Editing an antibody Fv against an MmcQ-like protein

The starting design was an antibody Fv modelled against an MmcQ-like protein from Pseudomonadota, where it sat across segments from near both ends of the target sequence. Structures and effects on binding alike were computed, and none was measured in an experiment.

Target sequence: MNKHTVTEYLLKKPYTSVSQPFGEGVDVFKVKDKMFATFSLGSGKEKGTNGKMAGHYCINLKCEPNEALALRDIFDAVIPGYHMNKKLWNTVILDGSMPQGEIERMIDNSYLLVVSKMTKKDREIISIQL

Starting design: VH: QVQLQESGPGLVKPSETLSLTCTVSGFSVNDRPVHWVRQAPGKGLEWLGVINYNGLTLYNTPFTSRLTISVDTSKNQFSLKLSSVTAADTAVYYCARADNQLLDHWGQGTLVTVSS VL: EIVLTQSPDFQSVTPKEKVTITCRASQSVANKLHWYQQKPDQSPKLLIKHASTLVSGIPSRFSGSGSGTDFTLTINSLEAEDAATYYCQQTQSDEMTFGQGTKLEIK

Modelled complex:
Amino acid sequence: MNKHTVTEYLLKKPYTSVSQPFGEGVDVFKVKDKMFATFSLGSGKEKGTNGKMAGHYCINLKCEPNEALALRDIFDAVIPGYHMNKKLWNTVILDGSMPQGEIERMIDNSYLLVVSKMTKKDREIISIQL
Amino acid sequence: QVQLQESGPGLVKPSETLSLTCTVSGFSVNDRPVHWVRQAPGKGLEWLGVINYNGLTLYNTPFTSRLTISVDTSKNQFSLKLSSVTAADTAVYYCARADNQLLDHWGQGTLVTVSS
Amino acid sequence: EIVLTQSPDFQSVTPKEKVTITCRASQSVANKLHWYQQKPDQSPKLLIKHASTLVSGIPSRFSGSGSGTDFTLTINSLEAEDAATYYCQQTQSDEMTFGQGTKLEIK
């Protein structure tokens, strides 16, 4: 997956928007104003990552804490959320080692997890469109 | 092969209720939401509302007091009722299947004329 | 409500010409802008989704571009069968809306 295909996959989800609230270089994806993903290119200055992010696009995704730990054990490309709450977020490094279907599943799960915390009205509106 | 087919009376008197049925095949009513869209003669497309298999609805705001959309899962059918009709409600009425709000399959439409 | 304004309302064109239709949204719809074709006496047909993604089975002479508020549908080398009315649709807001339509007629 590349920048274009990941961005397209994220934006096709119902009620999703993108903005750059931190300036150029970090795309923030929201469903009804709640963040479910960020997308950026690793600079190589990311402390505690053994240089794994350098030169790769990286996605921050929300995840249930126990699953987040399990995914980090399974995939070298999944690390604790960089500049995010490390209990609730993973960083997924797009270095070519992860199957596309797993990346898509993690995106889907992040989106649905964020939606699950919304009001009943918003959950119902979104669920009509899924 | 996905198909949707609208049916109902072609003529409705003013102040009465317009009632239409959308029969679907080639997919389950449980799989995708269905939208209703109308088009007055010579005019553009107007979205009326959406329903999913659980019976959850969202209506276009000007129609909320007059519009009822429902589903009968046992018959693979969606229904539309529009009350207190006037000549302004004369239109071709479409049902359409949605994939993430994209209307990828449409019925042929049925013309409803509101006239005395 | 997000209002979509198309331009032009009507255009008479010669086969093989390049045709451009625009859609302007009253507020940002990100890439949640889609294009439909409606031939005379037919139901609408989805052509382009998410601003620029061509639907499977649609001829490659159709393309879309834009994001935010300004969007374009382009037909490269118009064919006689492309005589139709074209609608943009936004799905960013809770209640979807359509543009007023652009009618293309072949000279």

Binder residues are marked HC (heavy chain) or LC (light chain) and numbered sequentially along each chain. In CDR-H2, HC V50, N52 and L56 gathered around target I128, while HC Q101 in CDR-H3 lay against target Q129. In CDR-L1, LC N31 touched target L11, and LC K32 hydrogen-bonded to the backbone of target L11, K12 and K13. LC D94 in CDR-L3 contacted target Y15, K32 and I125.

The first candidate, LC D94E, outperformed the starting design in silico. The aspartate had made a backbone hydrogen bond to target Y15, a salt bridge with target K32 and a contact with target I125. Glutamate, one methylene longer, traded the hydrogen bond for packing against Y15 and kept the rest, while LC K32 gained a hydrogen bond to target T16. These gains apparently outweighed bringing a negative charge near target D122. The edit was carried forward into the baseline, the running best design.

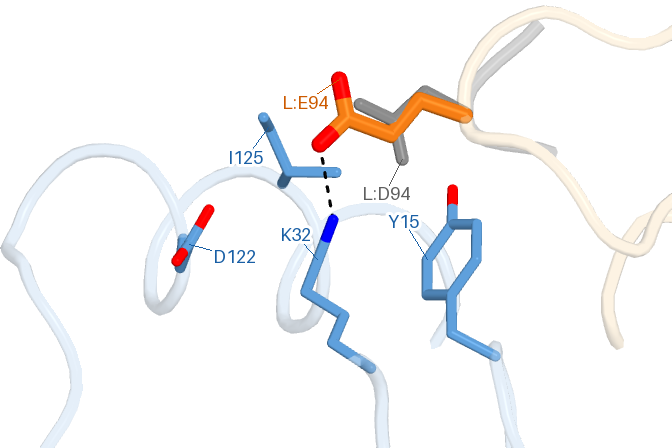
LC D94E with target Y15, K32, D122 and I125, showing the old side chain in gray, the new one in orange and target residues in blue. The close-ups each come from a single predicted structure, whose polar contacts are dashed; the description keeps to bonds found in a majority of the models.

HC N52M was predicted to weaken binding greatly. The asparagine had rested against target I128, but the methionine variant could not be placed reliably, leaving no new contacts to interpret. A longer, nonpolar side chain may fit poorly in this part of CDR-H2.

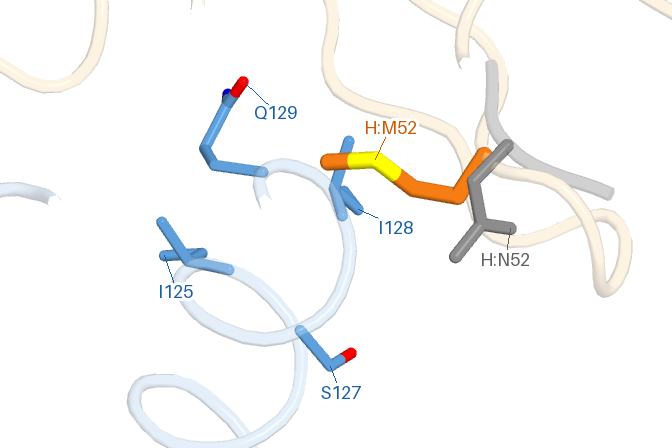
HC N52M laid onto the earlier design's pose, with target I125, S127, I128 and Q129.

With LC K32R, computed binding went down. Lysine had hydrogen-bonded to target T16 and the backbone of target L11 and K13, whereas arginine lay against target Y15 and bonded to the T16 backbone. The pose shifted, adding some HC contacts but removing others, along with the salt bridge from LC E94. The charge was unchanged, so the broad guanidinium group probably could not reproduce the bonding geometry of lysine's compact amine.

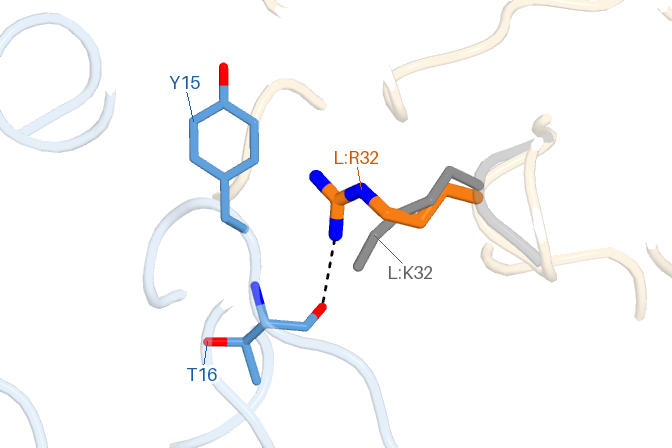
LC K32R with target Y15 and T16, the old binder laid onto the new pose.

The predicted effect of HC Q101V was strongly negative. Valine touched target Q129 just as glutamine had. Elsewhere, HC L56 lost its contact with target E124, while HC P33 reached target Q129 and HC N52 bonded to the backbone of target S127. These changes did not explain so large a drop, though a short, branched side chain may suit this loop poorly.

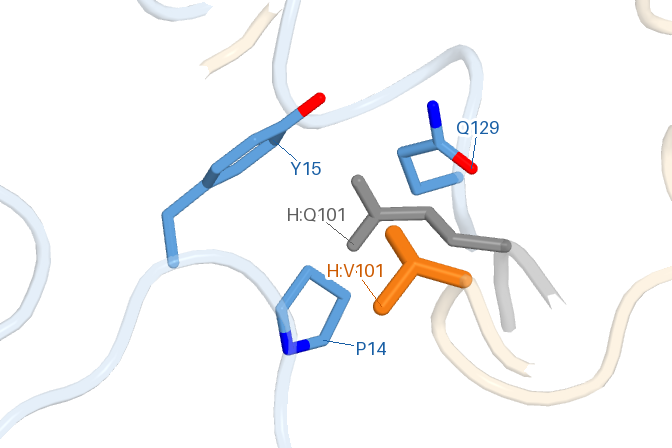
HC Q101V with target P14, Y15 and Q129.

HC P33N, in CDR-H1, underperformed the baseline by a wide margin in silico. Proline had only grazed target I128. Asparagine added a hydrogen bond to that residue's backbone, while HC L56 lost touch with target E124. Proline's ring restricts the backbone, and its influence on loop shape may have been worth more than the new bond.

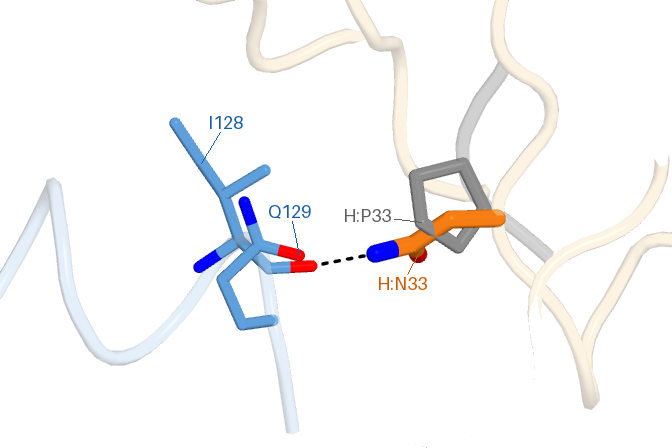
HC P33N with target I128 and Q129.

HC L56R was predicted to be damaging. Leucine had leaned on target E124 and I128, both helical residues, and arginine kept those contacts while adding a salt bridge to E124. The contacts alone did not account for the loss. Possibly the ion pair failed to repay the cost of desolvating and ordering a long, charged side chain.

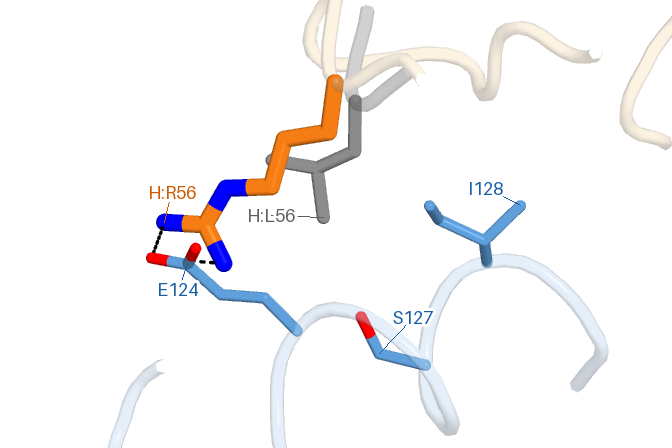
HC L56R with target E124, S127 and I128.

Computed binding went down sharply with HC P33V. Proline had made only glancing contact with target I128, yet with valine no dependable pose emerged. Since both a polar replacement and a similarly sized nonpolar one fared badly, proline's contribution was probably structural.

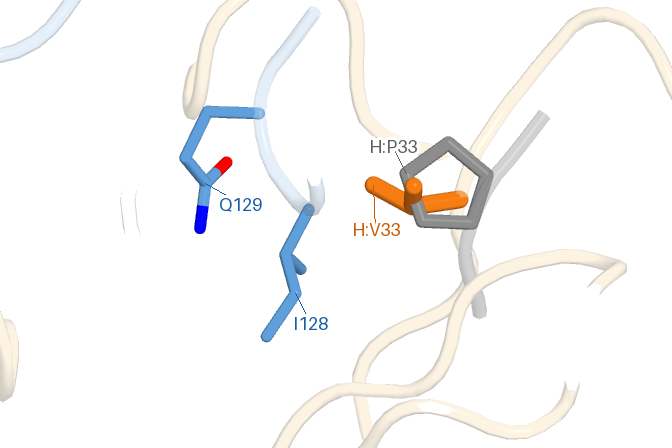
HC P33V with target I128 and Q129.

HC N52I was predicted to be severely damaging. As with methionine, the placement of the Fv was too uncertain to show what became of the contact with target I128. Flexible and branched hydrophobic residues had both done poorly, suggesting that asparagine's small size or polarity mattered even beside a nonpolar target residue.

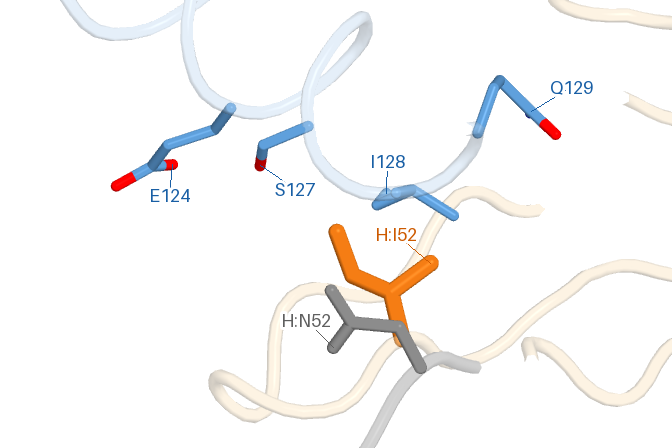
HC N52I laid onto the earlier design's pose, with target E124, S127, I128 and Q129.

HC N100E, in CDR-H3, was predicted to be tolerated, leaving computed binding about level. Asparagine's hydrogen bond to the backbone of target K12 gave way to packing against that residue, and HC Q101 picked up target P14. No salt bridge appeared despite the opposite charges. The exchange seemed roughly even, and the edit was not kept.

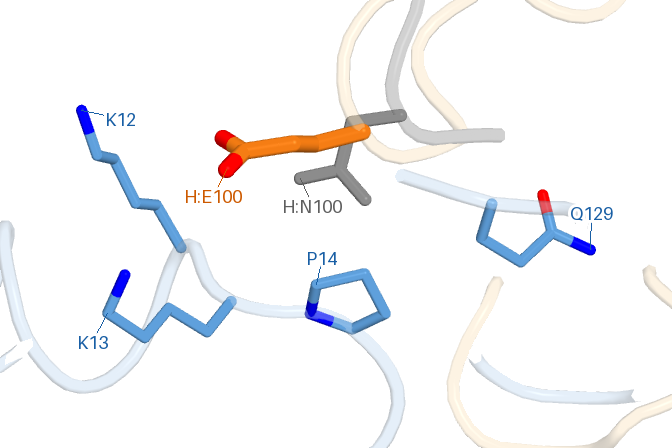
HC N100E with target K12, K13, P14 and Q129.

HC N100Y was predicted to strengthen binding. Tyrosine also gave up the backbone hydrogen bond, but it lay against target K12, P14 and L130, and HC P33 gained contact with target Q129. The broad ring probably helped by covering nonpolar surface from both ends of the target sequence, where glutamate had reached only K12. The edit joined LC D94E in the baseline.

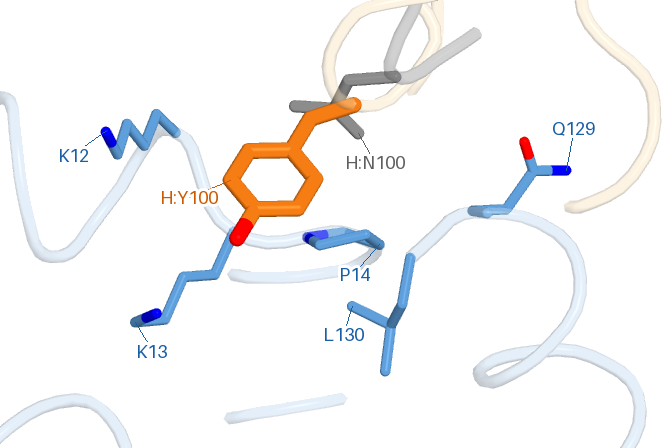
HC N100Y with target K12, K13, P14, Q129 and L130.

LC M96W, in CDR-L3, underperformed this new baseline in silico. Methionine had made no consistent target contact, whereas tryptophan reached target Q129 and HC Q101 gained target P14. The added contacts left the decline unexplained, although the bulky indole may have crowded neighboring loops.

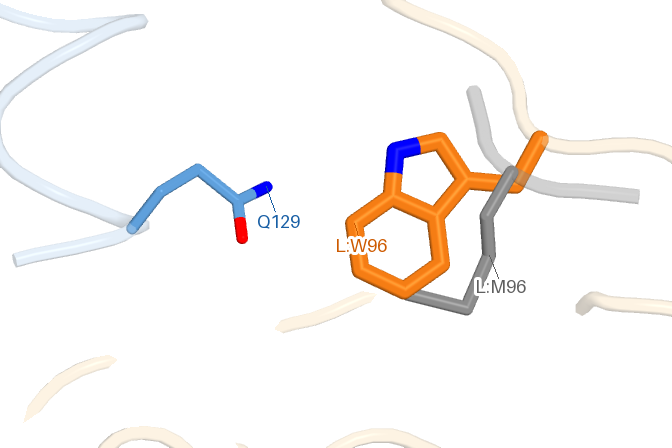
LC M96W with target Q129.

For LC K32L, the predicted effect was negative. Leucine settled against target Y15 and T16, but its side chain could not replace lysine's hydrogen bonds to target L11, K13 and T16. HC Q101 gained contact with target P14 and a bond to the Y15 backbone, and LC H50 met target L11, but these apparently did not compensate.

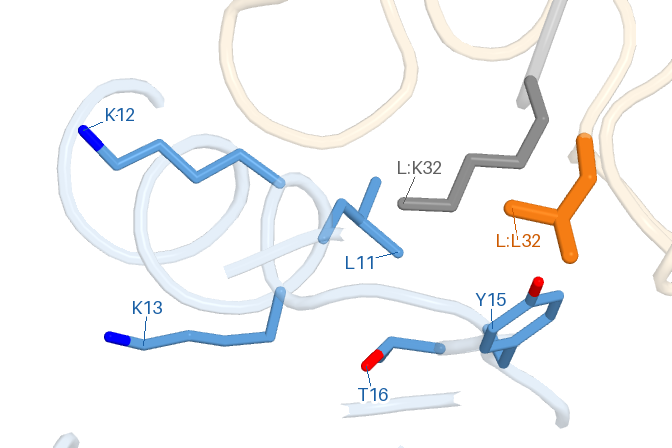
LC K32L with target L11, K12, K13, Y15 and T16.

HC D104L left computed binding essentially unchanged. Neither aspartate nor leucine engaged the target consistently from this CDR-H3 position, which probably explained why removing the charge mattered so little. The baseline kept its aspartate.

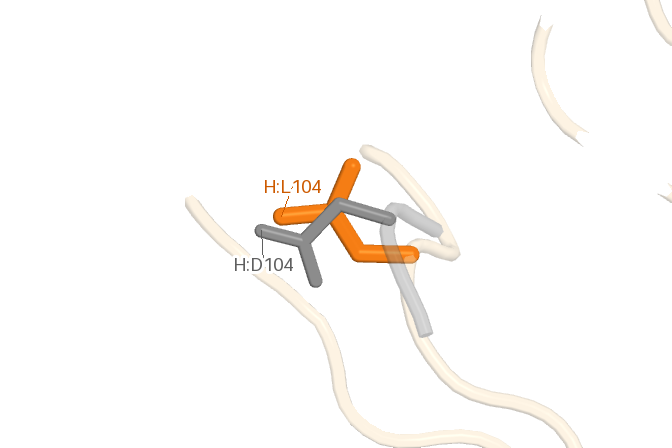
HC D104L, with no target residue close enough to be drawn.

LC K32F was predicted to weaken binding drastically. Phenylalanine touched target L11 and T16 but made none of lysine's hydrogen bonds. Like arginine and leucine, it lost the bonds to the backbone of target L11 and K13, a plausible common cause of the declines. Its rigid ring may have been harder still to accommodate.

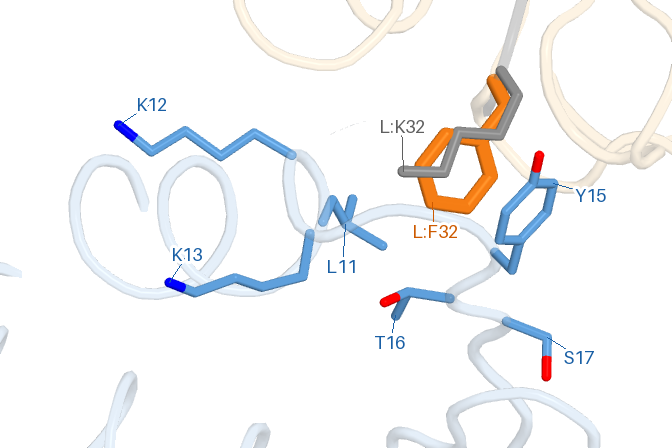
LC K32F with target L11, K12, K13, Y15, T16 and S17.

The best design overall was LC D94E + HC N100Y. It far outperformed the starting design in silico, and its interface was predicted with moderate confidence.

Final design: VH: QVQLQESGPGLVKPSETLSLTCTVSGFSVNDRPVHWVRQAPGKGLEWLGVINYNGLTLYNTPFTSRLTISVDTSKNQFSLKLSSVTAADTAVYYCARADYQLLDHWGQGTLVTVSS VL: EIVLTQSPDFQSVTPKEKVTITCRASQSVANKLHWYQQKPDQSPKLLIKHASTLVSGIPSRFSGSGSGTDFTLTINSLEAEDAATYYCQQTQSEEMTFGQGTKLEIK

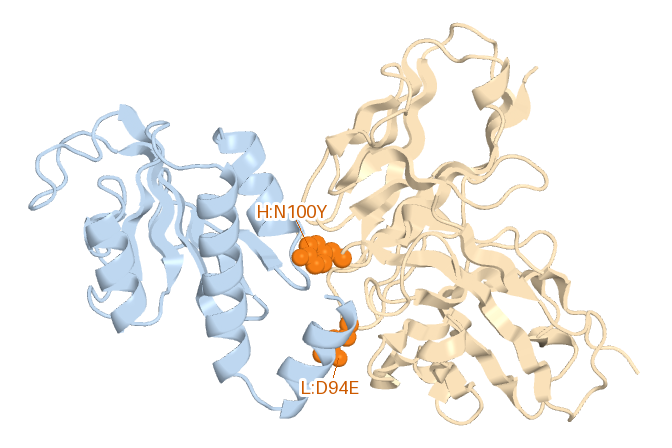
The whole final complex, with the target in pale blue, the binder in pale orange and the side chains changed by LC D94E + HC N100Y as orange spheres.

The predictions favored a binder that engaged both end segments of this target. At LC 32 they preferred lysine, bonding to target T16 and the backbone of target L11 and K13. At LC 94 they preferred the longer acid, glutamate, which paired with target K32 while lying against target Y15 and I125. At HC 100 they rewarded a tyrosine ring spanning target K12, P14 and L130. Around target I128 and Q129, they favored keeping the rigid HC P33, the small polar HC N52, the nonpolar HC L56 and the long amide of HC Q101. HC V50 also touched this patch but was never varied.

The predictions argued against replacing LC K32, even with another positive residue, and against exchanging HC P33 merely because it made little contact. They also disfavored hydrophobic replacements at HC 52, valine at HC 101, arginine at HC 56 and tryptophan at LC 96. An added hydrogen bond or salt bridge did not by itself raise computed binding; the favored edits extended packing while leaving the backbone bonds of LC K32 intact.